Scientist: The target is the Mth938 domain-containing protein from Neognathae: MSSPEIASLSWGQMKVKGCSTTYKDCKVWPGGSRTWDWRETGTNHSPGVQPADLEEVVKKGVKTLVIGRGMSEALQVPQSTVDYLKRNGIDVLVLQTEKAVAEYNALAARGVQVGGVFHSTC

The starting binder is a nanobody: QVQLVESGGGLVQPGGSLRLSCAASGFTDDDDAMTWVRQAPGKGPEWIAVIYNGRPFLRTDSTKGRFTISRDNAKNTLYLQMTSLKPEDTALYYCAKIDYDGTGFEYRGPGTQVTVSS

Here is the predicted structure of the unmutated complex.
């Protein structure tokens, strides 16, 4: 399964190529995507992204996981979450969301088994 | 109390330009995400652009290259520079402070009418 291209990003709107859904917050993995719903895990901007937010993507067997931490980097990514990914043997990139999308698409185009979670507002 | 007051609207011919202003009072936080939204008769609200931490983010393609959002933090004032105006740009334009979630409004102004007609 290949990692789908993120077709567009603007404030509060993301589209994944081949998917009709317009996302605000998005999870992507080789072969799929869905809404990243912070209510499922109780995530807020602070203290930020939890391992529970990433577990679904991790279970898809990705080699690299890209975290888009917001258009102005308001979403925190605590060290405990980074450590969780490292313990699972996953290379992690934490970036401003525009840069995160660009890096994710570059990796996907090279055939890397890359996943991501992206926050498209603050 | 937070107040947002827009100005600069009016009647303009197609191809014309206007600069809208939004004077903010009751808060001075430069980190607030601010937006311009327009509402045409019989249509839903259309987010034009967002500015956050001094960076603009486009929201709609229909105004790309014609409208520019900016903010003067010293004056606590938000601007929308509009050029190459078309009749379909006719709408009530209002500014708003975007809420914590980044998709709704905490505060909005009453708006200023822009009418593009020959």
């Amino acid at each position: 399964m290949s990692s789908p291209e993120i077709a567009s990003l603007s404030w509060g709107q993301m589209k994944v190529k081949g998917c009709s859904t317009t996302y605000k917050d998005c999870k992507v993995w080789p072969g799929g995507s869905r809404t990243w719903d912070w209510r499922e895990t109780g995530t807020n901007h602070s203290p930020g992204v939890q391992p529970a937010d990433l577990e679904e993507v991790v279970k898809k067997g990705v080699k690299t996981l890209v975290i888009g931490r917001g258009m102005s980097e308001a979403l925190q990514v605590p060290q405990s979450t980074v450590d969780y990914l490292k313990r699972n043997g996953i290379d992690v990139l934490v970036l401003q969301t525009e840069k995160a999308v660009a890096e994710y698409n570059a990796l996907a185009a090279r055939g890397v088994q890359v996943g991501g979670v992206f926050h498209s507002t603050c | 109390q937070v107040q947002l007051v827009e100005s600069g609207g009016g009647l303009v011919q197609p191809g014309g330009s206007l600069r809208l202003s939004c004077a903010a009072s009751g808060f001075t936080d430069d980190d607030d995400a601010m937006t311009w939204v327009r509402q045409a008769p019989g249509k839903g609200p259309e987010w034009i652009a967002v500015i956050y931490n001094g960076r603009p983010f486009l929201r709609t393609d229909s105004t790309k290259g014609r409208f520019t959002i900016s903010r003067d933090n010293a004056k606590n004032t938000l601007y929308l520079q509009m050029t190459s105006l078309k009749p379909e740009d006719t709408a009530l334009y209002y500014c708003a402070k975007i809420d914590y979630d980044g998709t709704g409004f905490e505060y909005r102004g009453p708006g200023t009418q822009v009418t593009v007609s020959s």

Where do they meet?

Colleague: At a site made largely of target loops. Numbering each chain sequentially, rather than by an antibody scheme, binder residues A33, V50, Y52, F57 and R59 surround target W11. Binder R55 reaches target M71 and E98, while CDR3 meets target W11, K24, H45 and T121. All the structures and binding effects here are predictions, and none is measured.

Scientist: What's the binding outcome of R59S with G102Y?

Colleague: A predicted reduction. Binder R59 in CDR2 and G102 in CDR3 both hydrogen-bond to target W11 in the baseline. This design has no reliable pose, so neither edit can be singled out.

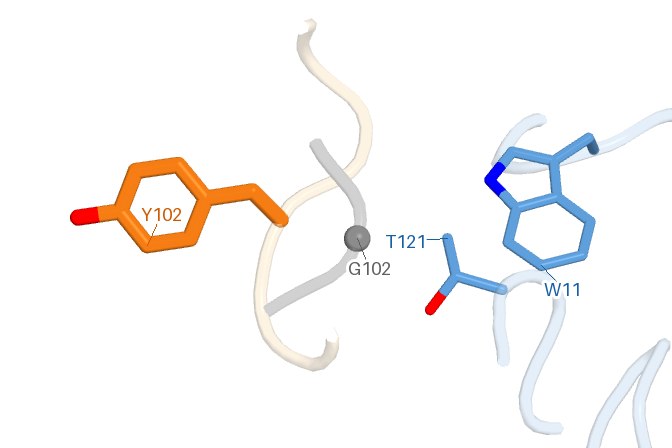
G102Y near target W11 and T121, with the old side chain gray, the new one orange and target residues blue. Throughout, dashed lines are the polar contacts of just the one model drawn; a bond that most other predictions lack is treated as absent in the text.

Scientist: Does R59Y with D101E favour or disfavour binding?

Colleague: It strongly disfavours predicted binding. Originally, R59 hydrogen-bonds to the backbone of target W11, and D101's backbone to target T121. The replacements can't be placed with confidence, leaving the cause open.

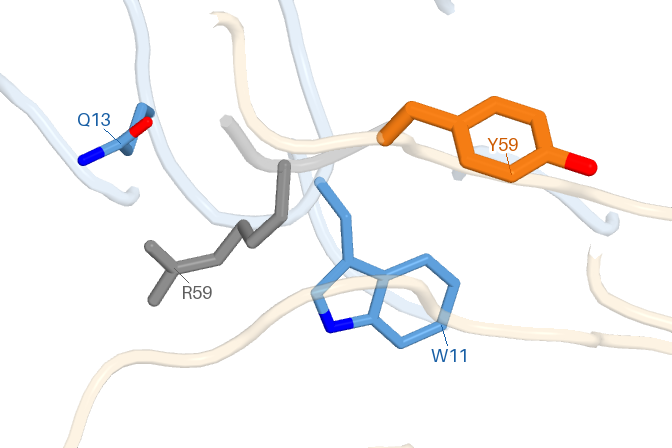
R59Y, laid onto the earlier design's pose, beside target W11 and Q13.

Scientist: Any binding penalty from F57R?

Colleague: Yes, a predicted penalty. This CDR2 phenylalanine rests against target W11 and M71. The new pose is uncertain, but a charged side chain probably suits that hydrophobic patch poorly.

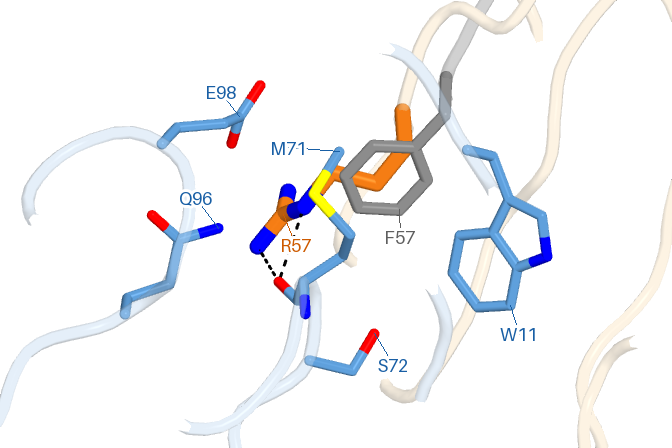
F57R with target W11, M71, S72, Q96 and E98.

Scientist: Rate L58P as an edit.

Colleague: Beneficial, most likely, by prediction, and it becomes the baseline. L58 in CDR2 only grazes target S10 and W11, and proline makes no lasting contact, so contacts don't explain the gain. Proline might stiffen the backbone between binder F57 and R59.

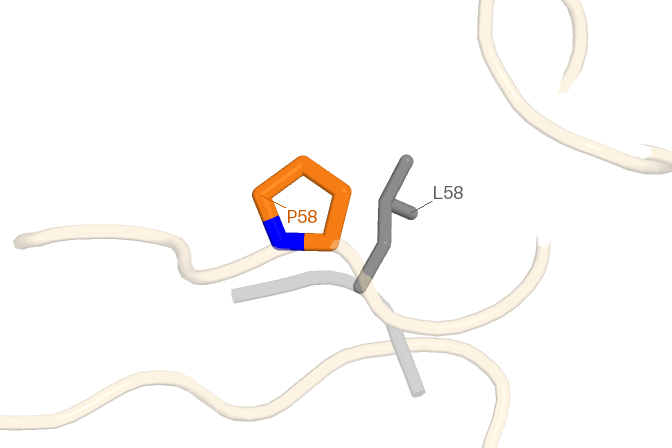
L58P, with no target residue close enough to draw.

Scientist: What comes of R55P with Y100F?

Colleague: A large reduction in predicted binding. In the baseline, R55 forms a salt bridge with target E98, and Y100 touches and hydrogen-bonds to target H45. The edits remove a charge and a hydroxyl, and no dependable pose emerges.

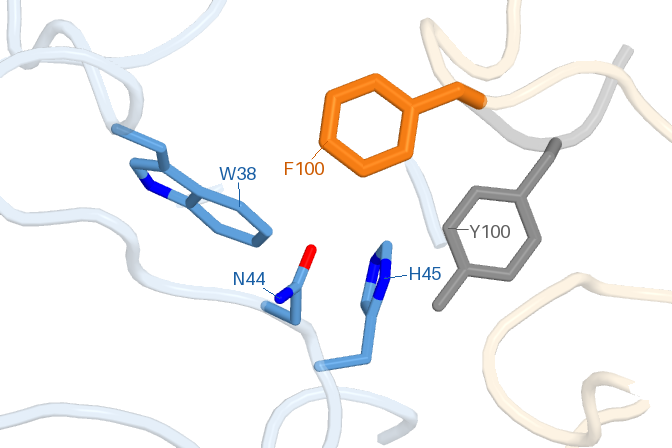
Y100F near target W38, N44 and H45.

Scientist: Comment on whether R59Y alone favours binding.

Colleague: It disfavours binding in the prediction. Tyrosine lies against target W11 and Q13 and hydrogen-bonds to Q13. That apparently doesn't make up for losing arginine's bond to the W11 backbone and binder Y100's bond to target H45.

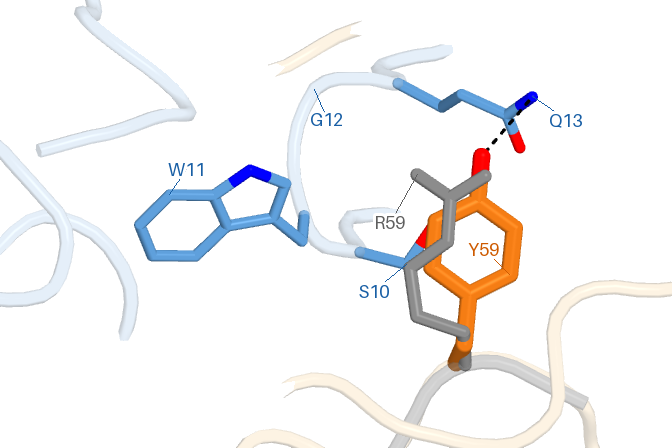
R59Y beside target S10, W11, G12 and Q13.

Scientist: Any penalty from R55P alone?

Colleague: Yes, a heavy predicted one, even without Y100F. No pose is trustworthy, but proline cannot keep the salt bridge to target E98, and it may also distort CDR2.

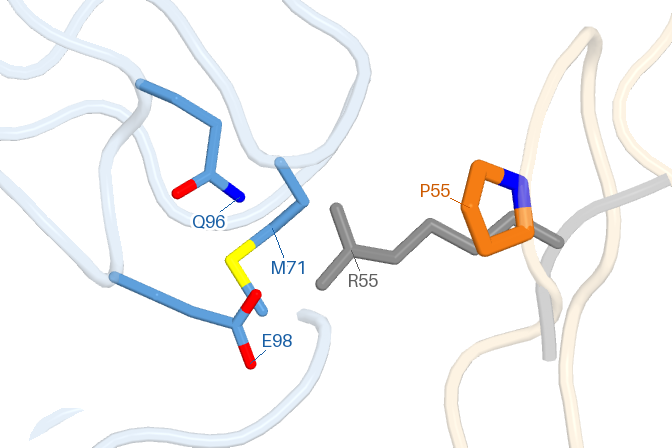
R55P near target M71, Q96 and E98.

Scientist: How would you rate N53G?

Colleague: Neutral, most likely: predicted binding is about the same, so N53 stays. Neither residue makes steady contact with the target from this CDR2 position.

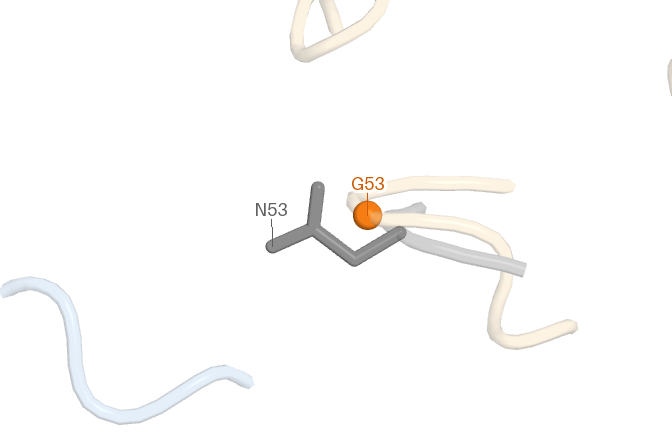
N53G, with no target residue within drawing range.

Scientist: What's the outcome of I98L with T103S?

Colleague: A predicted improvement, and both CDR3 edits join the baseline. Isoleucine merely brushes target W11, whereas leucine, branching farther from the backbone, settles against it. Serine keeps threonine's contact with target K24. Closer packing is a plausible reason, though neither edit is tried alone.

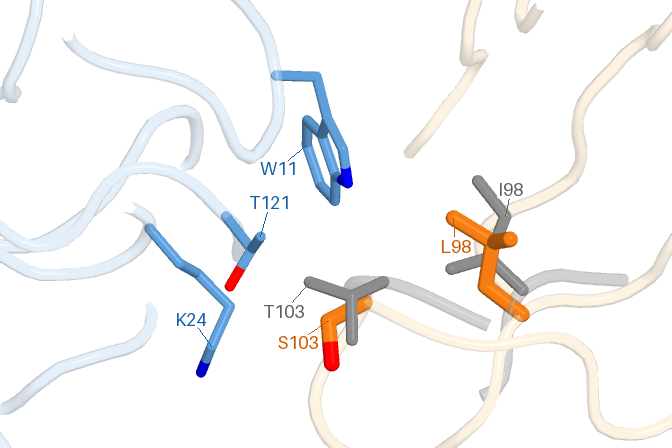
I98L and T103S with target W11, K24 and T121.

Scientist: Does G102Y by itself favour or disfavour binding?

Colleague: It disfavours computed binding. Tyrosine touches target W11, T121 and C122 but gives up glycine's backbone bond to W11. Binder Y100 leaves target H45, and binder D101's backbone bond moves from target T121 to K24. Although binder R55 gains a bond to target M71's backbone, the ring seems to push CDR3 out of place.

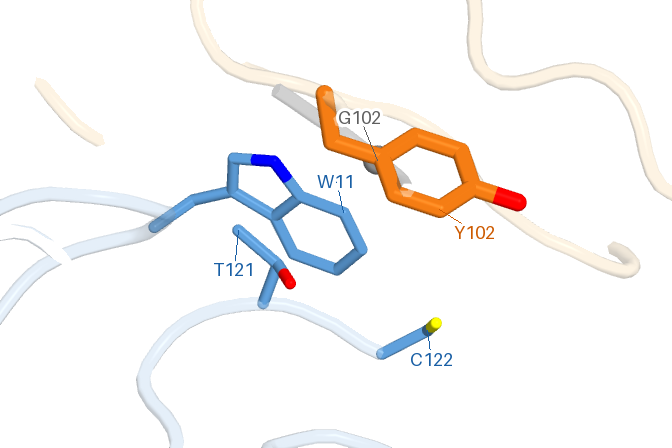
G102Y among target W11, T121 and C122.

Scientist: Any binding penalty from Y52H?

Colleague: None; it's a large predicted bonus, and it is carried forward. Histidine keeps this CDR2 tyrosine's contacts with target W11, S72 and C122 and adds a hydrogen bond to S72. Binder A33 also closes in on W11. The smaller ring probably puts a polar atom where the serine can reach it.

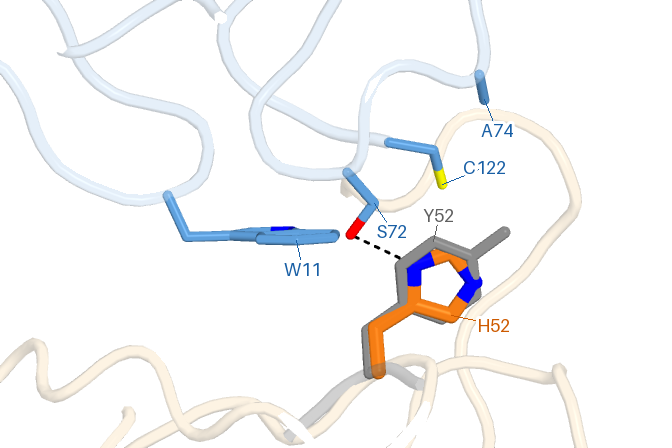
Y52H with target W11, S72, A74 and C122.

Scientist: Rate R59W.

Colleague: Very harmful to predicted binding. Tryptophan contacts target W11 and Q13, but arginine's hydrogen bond to the W11 backbone disappears. As with tyrosine, aromatic packing seems a poor substitute for that bond.

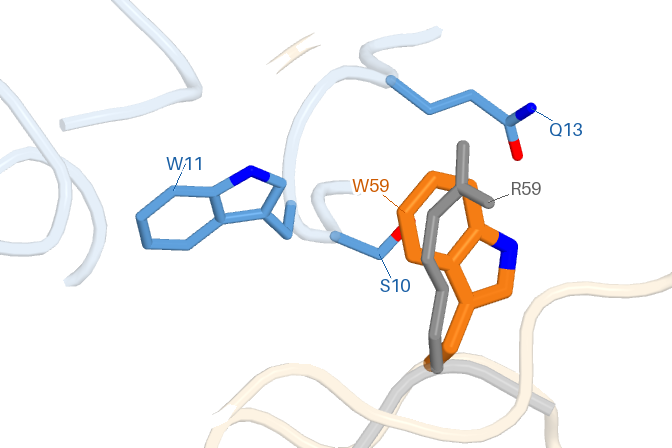
R59W beside target S10, W11 and Q13.

Scientist: What happens with G102S plus S103R?

Colleague: A large drop in modelled binding. S102 touches target T121 but lacks glycine's bond to target W11. Position 103 trades contact with target K24 for a positive charge near target R39, which probably repels it. Binder H52 also loses its packing against target S72, and binder D101 its backbone bond to T121. Either edit could be responsible, or both.

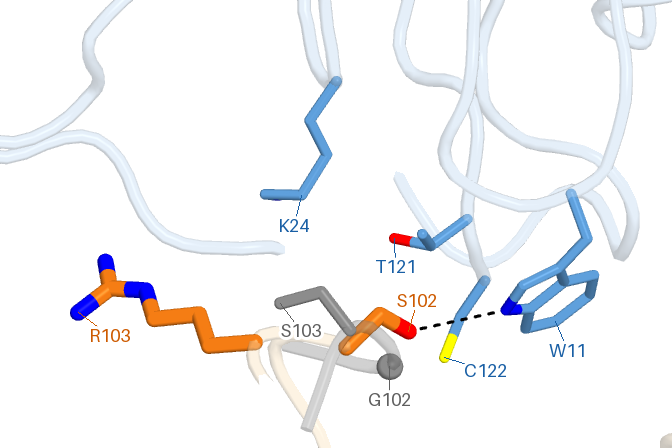
G102S and S103R with target W11, K24, T121 and C122.

Scientist: Comment on whether G102M favours binding.

Colleague: It's predicted to disfavour it. Methionine keeps the backbone bond to target W11 and adds packing against W11, T121 and C122. However, binder A33 loses contact with target W11, H52 with target C122, and Y100 no longer hydrogen-bonds to target H45. A side chain here seems to crowd its neighbours even when the backbone bond survives.

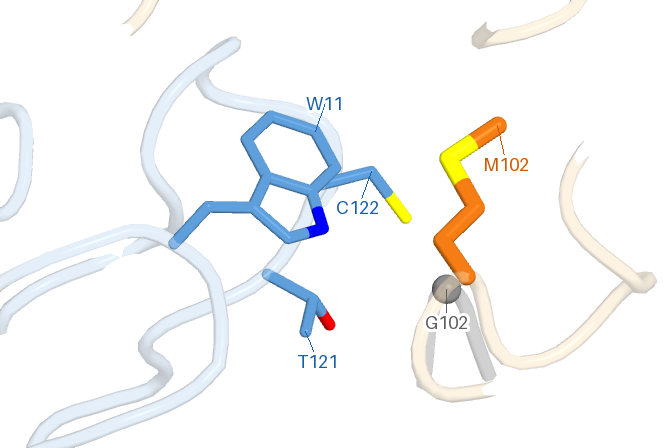
G102M among target W11, T121 and C122.

Scientist: Any penalty from G104E with F105I?

Colleague: None; the prediction is a bonus, and both enter the baseline. Neither CDR3 position holds a steady target contact before or after. Binder D101, though, now leans on target H45 and hydrogen-bonds to H45 and H119, while binder L98 loses its packing against target W11 and Y100 its bond to H45. The pair may work indirectly by reshaping the loop.

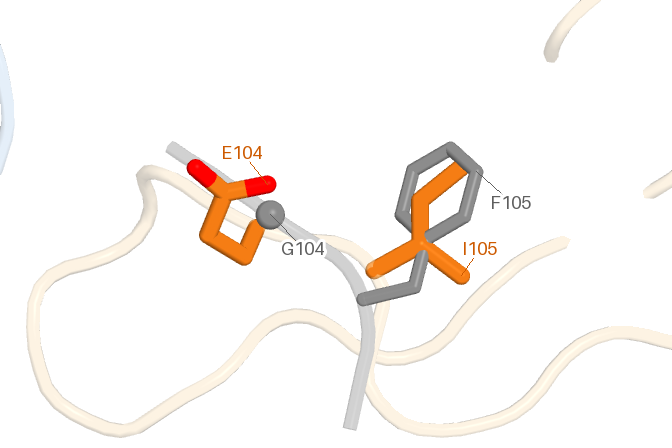
G104E and F105I, with no target residue near enough to show.

Scientist: How does R59G rate?

Colleague: Harmful, most likely, on the predictions. Glycine just skims target S10, losing arginine's bond to the W11 backbone and its contact with Q13. Binder W47 comes against target W11 as binder H52 leaves it. With large and small replacements both faring worse, arginine's reach and hydrogen bonding look important.

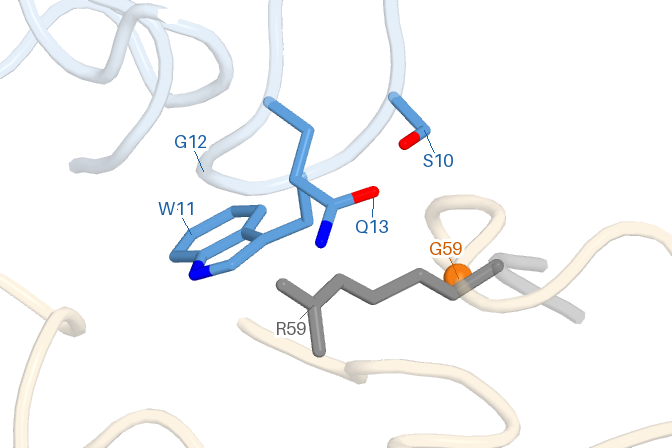
R59G beside target S10, W11, G12 and Q13.

Scientist: What's the binding outcome of A33L with D101S?

Colleague: A predicted reduction. In CDR1, leucine presses against target W11, which alanine hardly reaches in the baseline. D101, however, has a salt bridge to target K24 and hydrogen bonds to target H45, H119, T121 and C122, while serine keeps only a backbone bond to T121. Losing that network probably outweighs the added packing, though the edits aren't separated.

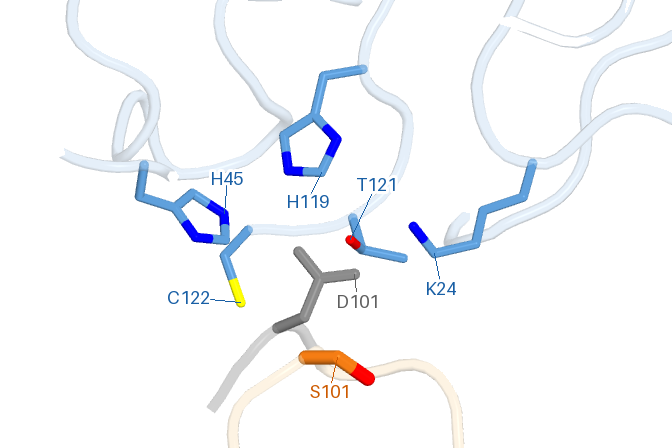
D101S with target K24, H45, H119, T121 and C122.

Scientist: Which design is best overall?

Colleague: The one carrying Y52H, L58P, I98L, T103S, G104E and F105I. Its predicted binding is far better than the starting design's, and its interface is modelled with confidence: QVQLVESGGGLVQPGGSLRLSCAASGFTDDDDAMTWVRQAPGKGPEWIAVIHNGRPFPRTDSTKGRFTISRDNAKNTLYLQMTSLKPEDTALYYCAKLDYDGSEIEYRGPGTQVTVSS

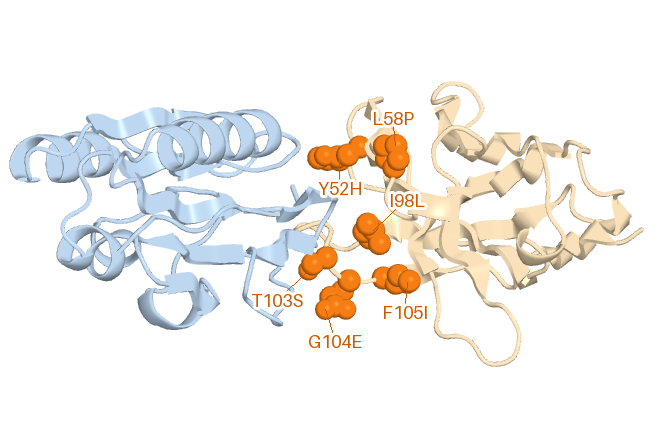
The final complex, with the target pale blue, the binder pale orange and side chains that differ from the start as orange spheres.

Scientist: So what does this target want from a binder?

Colleague: The predictions favour a snug, largely hydrophobic cradle for target W11, built from binder V50, H52 and F57, with well-placed polar partners around it. Those are histidine at 52 for target S72, arginine at 55 for target E98, arginine at 59 for the W11 backbone, and aspartate at 101 for target K24, H45 and H119. Binder Y100 rests on H45, and the small S103 on K24. Proline at 58 and the E104 and I105 pair appear to help indirectly.

They disfavour a positive charge at binder position 57, proline at 55, and every replacement tried for R59 or G102. Arginine at 103 and serine at 101 are suspect too, though each appears only in a pair. Above all, they argue against adding bulk at the expense of existing hydrogen bonds.